Student: The target is the flagellar protein FliJ: MTTRALPLNRLVELREREVDRLTADFAAREAMRQRYVGNIERMQALCRESGASGSVSPALAANFAGYKESLIQLAESHRTDLAAHEAQMVVAQQALHQAARGHEVLRQVVEKQAHALQRAEGVREQKRVDDLASQVWLRGRS

The starting nanobody, numbered sequentially along its chain, is: QVQLVETGGGLVQPGGSLRLSCTASGFTFSANFMTWYRQAPGKQRELVAVISTRTGVTNYTDSVRGRFTISRDNTKNMVYLQMNSLKPEDTAVYYCNVLSSDSWGQGTQVTVSS

The predicted pose of the binder on its target:
Amino acid sequence: MTTRALPLNRLVELREREVDRLTADFAAREAMRQRYVGNIERMQALCRESGASGSVSPALAANFAGYKESLIQLAESHRTDLAAHEAQMVVAQQALHQAARGHEVLRQVVEKQAHALQRAEGVREQKRVDDLASQVWLRGRS
Amino acid sequence: QVQLVETGGGLVQPGGSLRLSCTASGFTFSANFMTWYRQAPGKQRELVAVISTRTGVTNYTDSVRGRFTISRDNTKNMVYLQMNSLKPEDTAVYYCNVLSSDSWGQGTQVTVSS
């Protein structure tokens, strides 16, 4: 049983689409990282602002302290998520670079194969031309 | 060997524009993926934009989408980054590269300050 292999040019195209897809995925991961950073910065800004009300009520002061503590805890939770996301982005970047390298290696193989086929076809065509010239010469004698 | 030369950086006011240029050699330019990265002080180098030089397909990070445009000229082996509506957050050294390479040029400094 013979399995039909994909032509090398088709494999280069498939690898190119994979690089395109991984690039878009990495861009989306960068967008998510920016959202984490922005959310953390907003929570920190709210903590800095939360003492500006001017209230003297003990109950209201206790509510502001609880609010600030909740923001601090939420910001730390987001920092943990950001660190995990950034670690995943390092892996994703390595995968993208590996895919790009694999694409380039395959493209070079295809380029070398195409040049070799062109040289081989040129040799066969020259032989056909030489053979035909010899046949014409021999017919002209007879 | 991959060689990359970035030019076109400078000092601009917020809202201004710059066009970066990259001259590339040492690889088959017209069938590759060209990139722009940037590195702000104290931060890791981050991907900004990618273009397939064969097809012209582009990708951008969200922070620059709609403001920056990557383009290429396969006859000159050049990649460009048109940067519009510049913000102080865009201040960085900008590097071009081919996606398959870990070799870097010197980059070009972009500073956005009032």

Tutor: Every structure and binding change here is a computed prediction, not an observation.

Student: Is predicted binding gained or reduced with F33→W in the binder's CDR1?

Tutor: Gained, by a large margin. Like phenylalanine, tryptophan rests against target E16, V19 and H103, but it adds a hydrogen bond to target D20. A broad ring with an NH donor probably suits this partly greasy, partly acidic patch. This variant becomes the incumbent, the design we build on.

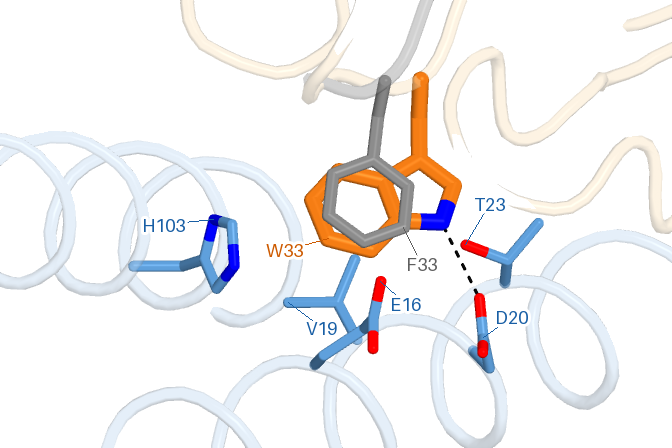
F33→W beside target E16, V19, D20 and H103, with the old side chain gray, the new one orange and the target blue. These views use one predicted model apiece and draw its polar contacts as dashes; the text counts only contacts that most of the models share.

Student: Is predicted binding lost with T28→Y in CDR1?

Tutor: Yes, it declines sharply. Threonine touches and hydrogen-bonds to target R107. The tyrosine variant has no reliable placement on the target, so its contacts can't tell us why. T28 stays.

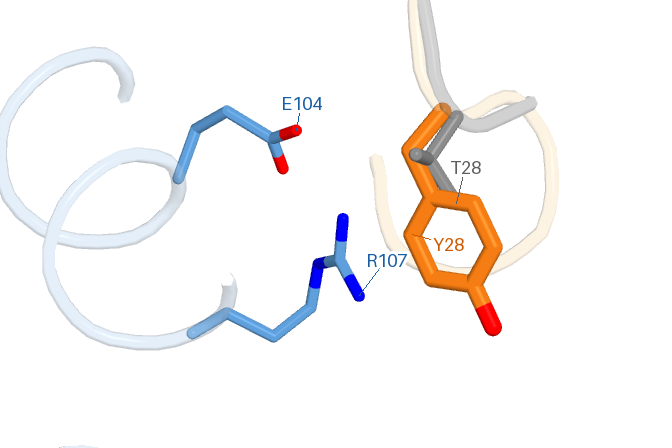
T28→Y overlaid on the earlier pose, near target E104 and R107.

Student: Does W33→I weaken or strengthen the modelled association?

Tutor: It weakens it greatly, leaving no trustworthy pose. Isoleucine is hydrophobic, but it can't donate a hydrogen bond to target D20 and probably covers less of V19 and H103. We keep W33.

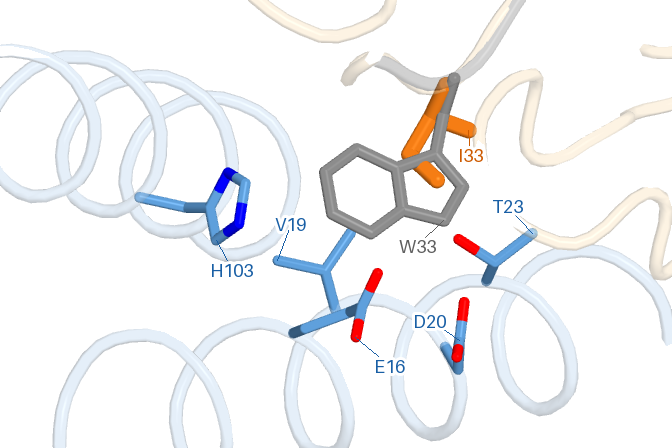
W33→I overlaid on the earlier pose, with target E16, V19, D20 and H103.

Student: If the incumbent acquires R54→A in CDR2, which way would predicted binding move?

Tutor: Steeply downward, and the binder's position becomes uncertain. Arginine lies against target E16 and forms a salt bridge with it. Alanine has neither the reach nor the charge, which likely explains the loss. R54 stays.

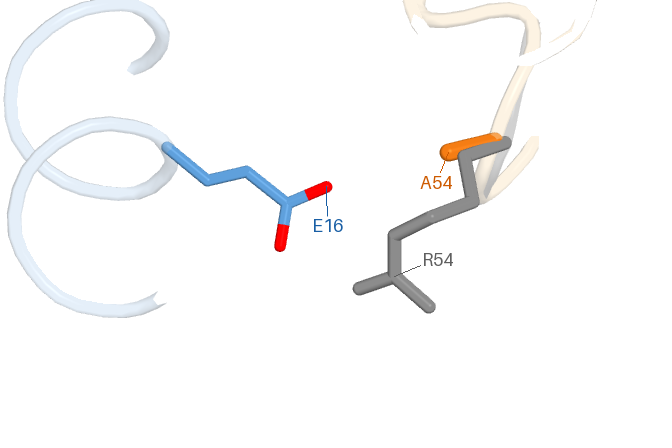
R54→A overlaid on the earlier pose, beside target E16.

Student: Does T28→W bring an expected gain or reduction in binding?

Tutor: A large reduction, with no dependable pose. Both aromatic replacements may disturb threonine's contact with target R107 in this design, though that is an inference. The incumbent stands.

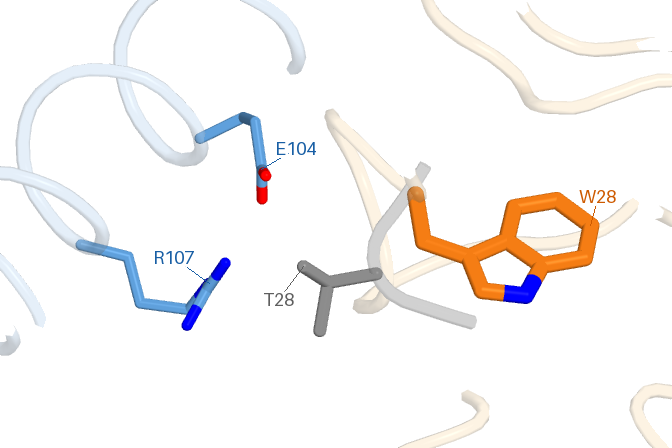
T28→W overlaid on the earlier pose, near target E104 and R107.

Student: Is predicted binding lost with N59→Y in CDR2, plus S100→Y and D102→E in CDR3?

Tutor: No, it's gained. Y59 keeps asparagine's contacts with target T23 and A24, and its longer side chain hydrogen-bonds to D20. Y100 still meets target A100 and R101 and extends to E104, though serine's backbone hydrogen bond to R101 goes. Binder position 102 only grazes the target before and after. The rings may add useful surface, but this variant can't apportion credit. All three mutations carry forward.

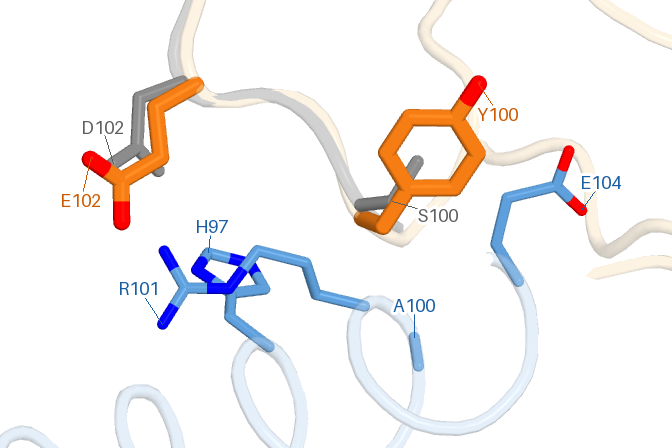
S100→Y and D102→E with target H97, A100, R101 and E104.

Student: Do A31→G in CDR1, V50→D and L99→G weaken or strengthen the computed association?

Tutor: They weaken it greatly, and no convincing pose emerges. Binder A31 touches target R107, V50 touches T23, and L99 touches L96 and A100. The glycines remove nonpolar surface and may loosen the loops, while aspartate puts charge at a nonpolar contact. Any could be responsible, and none is kept.

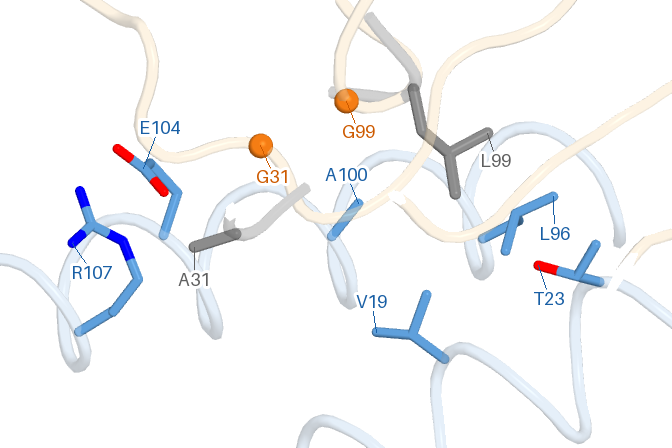
L99→G and A31→G overlaid on the earlier pose, with target L96, A100 and R107.

Student: Suppose the incumbent takes V57→R in CDR2 and L99→V in CDR3. Where would predicted binding go?

Tutor: Upward. V57 has no consistent target contact, whereas arginine forms a salt bridge with target D20. V99 keeps target L96, gives up A100 and gains a backbone hydrogen bond to H97. Binder T28 also trades target R107 for a backbone hydrogen bond to E104. Charge pairing is a plausible contributor, but the mutations aren't separated. Both join the incumbent.

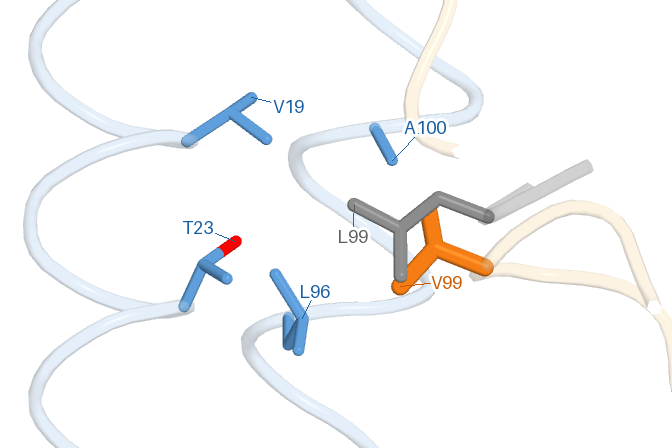
L99→V with target L96 and A100.

Student: On this incumbent, is predicted binding gained or reduced with T28→Y?

Tutor: Neither; it's about unchanged. Tyrosine leans on target R107, replacing the backbone bond to E104, while binder A31 loses R107 and Y100 loses its hydrogen bond to E104. The mutation that was so costly earlier is now tolerated, perhaps because the interface no longer relies on T28 holding R107. With no gain, T28 stays.

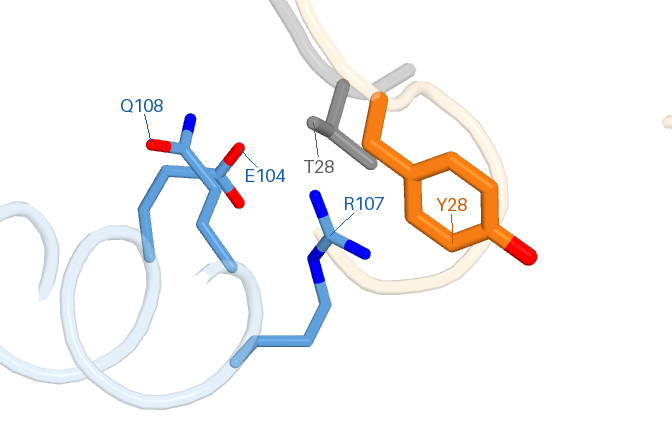
T28→Y near target E104, R107 and Q108.

Student: Is modelled binding lost with R54→T, Y59→W and Y100→N?

Tutor: Yes, it declines heavily, with no credible pose. The variant removes the charge that pairs with target E16, the tyrosine that bonds to D20, and the ring spanning H97, A100, R101 and E104. The drop fits the earlier R54→A result, but can't be pinned on one mutation. The incumbent holds.

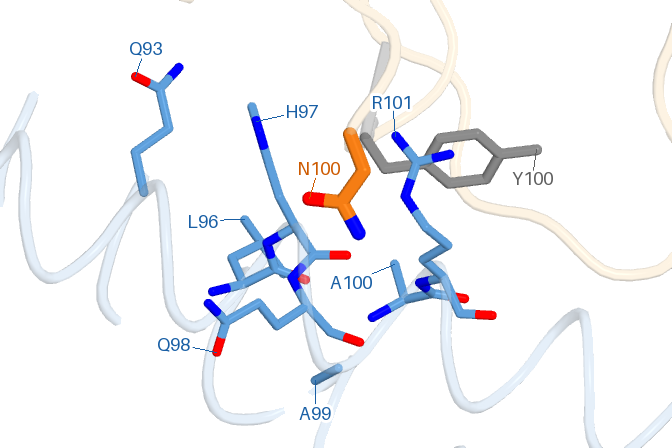
Y100→N overlaid on the earlier pose, with target H97, A100 and R101.

Student: Do F27→K and W33→Y, both in CDR1, weaken or strengthen the predicted association?

Tutor: They weaken it greatly, and the placement is unreliable. F27 only brushes target E104, but may support its own loop in a way lysine can't. Tyrosine at 33 is aromatic and can donate a hydrogen bond, yet may not match tryptophan's geometry at target D20. Either could matter, and neither is adopted.

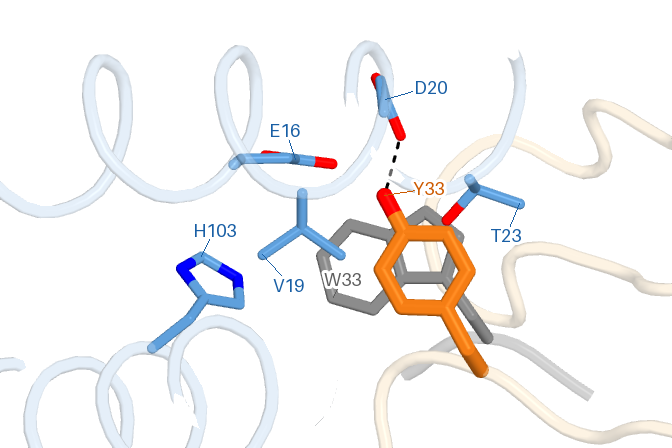
W33→Y with target E16, V19, D20 and H103.

Student: If the incumbent reverts with Y100→S, which direction would expected binding move?

Tutor: Downward. Serine retains contact with target A100 and R101 and the hydrogen bonds Y100 now makes to R101 and E104, but loses the ring's packing against H97 and E104. Elsewhere, binder T28 and Y59 lose hydrogen bonds. This single mutation supports keeping Y100, probably for the surface it covers.

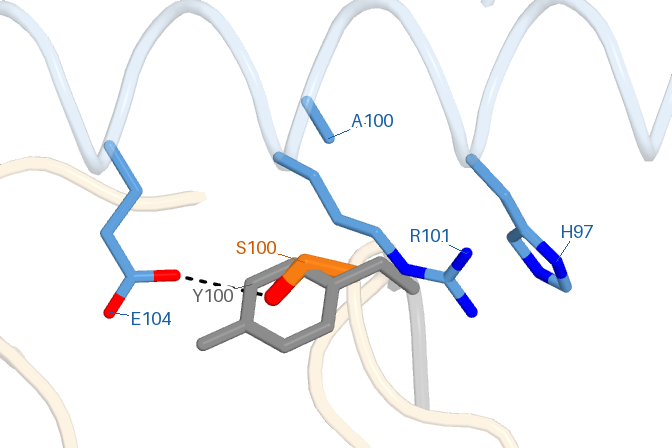
Y100→S with target H97, A100, R101 and E104.

Student: Is computed binding gained or reduced with W33→H and V99→N?

Tutor: Greatly reduced, without a settled pose. Histidine offers a smaller ring to the target's V19 and H103 patch, and asparagine puts a polar group where valine meets target L96. Both plausibly cost hydrophobic contact, in unknown shares. W33 and V99 remain.

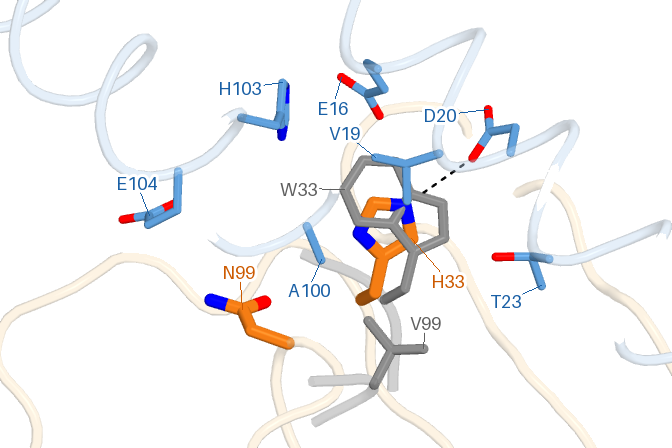
W33→H and V99→N with target V19, D20, A100 and H103.

Student: Is predicted binding lost with F27→V and R57→N?

Tutor: Yes, it falls a long way. N57 only skims target D20, so the salt bridge is gone, and V27 loses phenylalanine's faint touch on E104. Binder T28 returns to target R107, and Y100 loses its hydrogen bond to E104. The missing charge is a likely cause, but a change in CDR1 shape could contribute. We keep F27 and R57.

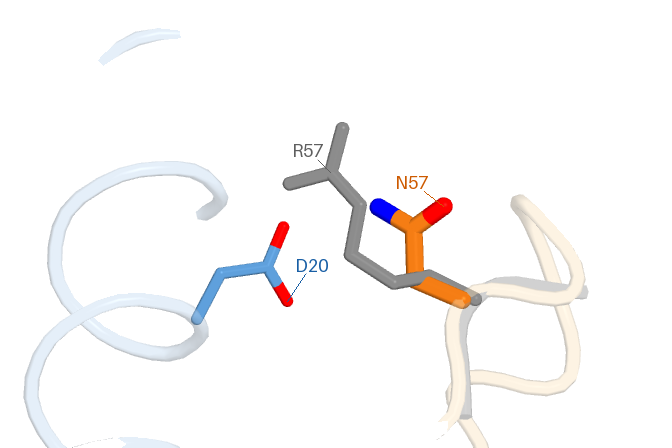
R57→N beside target D20.

Student: Does Y59→R weaken or strengthen the modelled association?

Tutor: It does neither to any clear degree. Arginine keeps contact with target A24 but loses T23 and the hydrogen bond to D20. Those tyrosine contacts seem dispensable here, perhaps because binder W33 and R57 already engage D20. The incumbent keeps Y59.

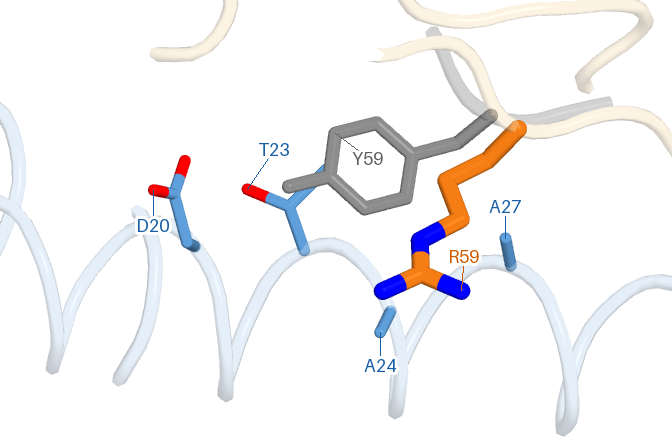
Y59→R with target D20, T23, A24 and A27.

Student: If the incumbent acquires T28→Y, S52→G in CDR2 and Y59→N, which way would predicted binding move?

Tutor: Probably nowhere; it stays about flat. Y28 again swaps target E104 for R107, and G52 drops serine's marginal contact with D20. N59 also gives up D20, but hydrogen-bonds to target T23 and still touches A24. These exchanges may offset one another, and the incumbent is retained.

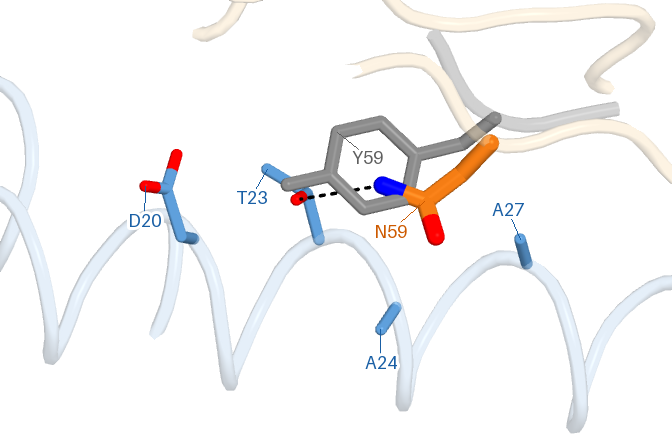
Y59→N with target D20, T23, A24 and A27.

Student: Which design is best overall?

Tutor: The one carrying F33→W, V57→R, N59→Y, L99→V, S100→Y and D102→E. It has a confidently modelled interface and is predicted to bind far better than the start: QVQLVETGGGLVQPGGSLRLSCTASGFTFSANWMTWYRQAPGKQRELVAVISTRTGRTYYTDSVRGRFTISRDNTKNMVYLQMNSLKPEDTAVYYCNVVYSESWGQGTQVTVSS

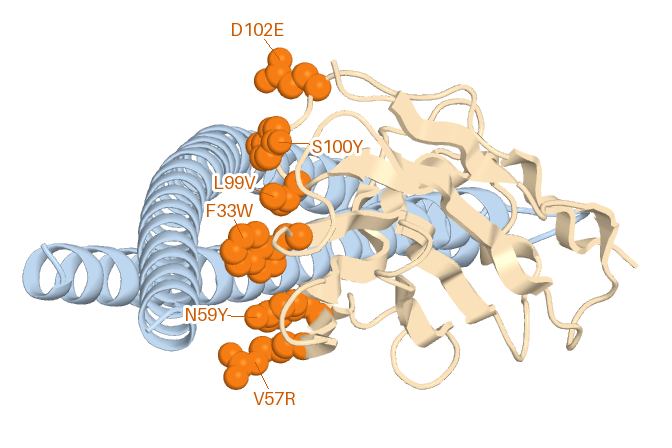
The final complex, with the target pale blue, the binder pale orange and side chains that differ from the start as orange spheres.

Student: What does this target want from a binder?

Tutor: The predictions favor tryptophan at binder position 33, covering target V19 and H103 while hydrogen-bonding to D20, and positive charge facing the acidic stretch: R54 for target E16 and, less certainly, R57 for D20. In CDR3 they favor tyrosine at 100, spread from target H97 to E104, and probably a nonpolar residue at 99 against L96.

The binder's framework also takes part, with L47 against target F26 and A27, and E46 and D62 pairing with target R33 and R35, though these positions go untested. Binder position 59 is permissive, while aromatics at 28 are neutral or harmful depending on the surrounding design. The predictions argue against shrinking W33 or Y100 and against removing the CDR2 arginines. More tentatively, they discourage replacing F27 or putting glycine or polar residues at the nonpolar contacts.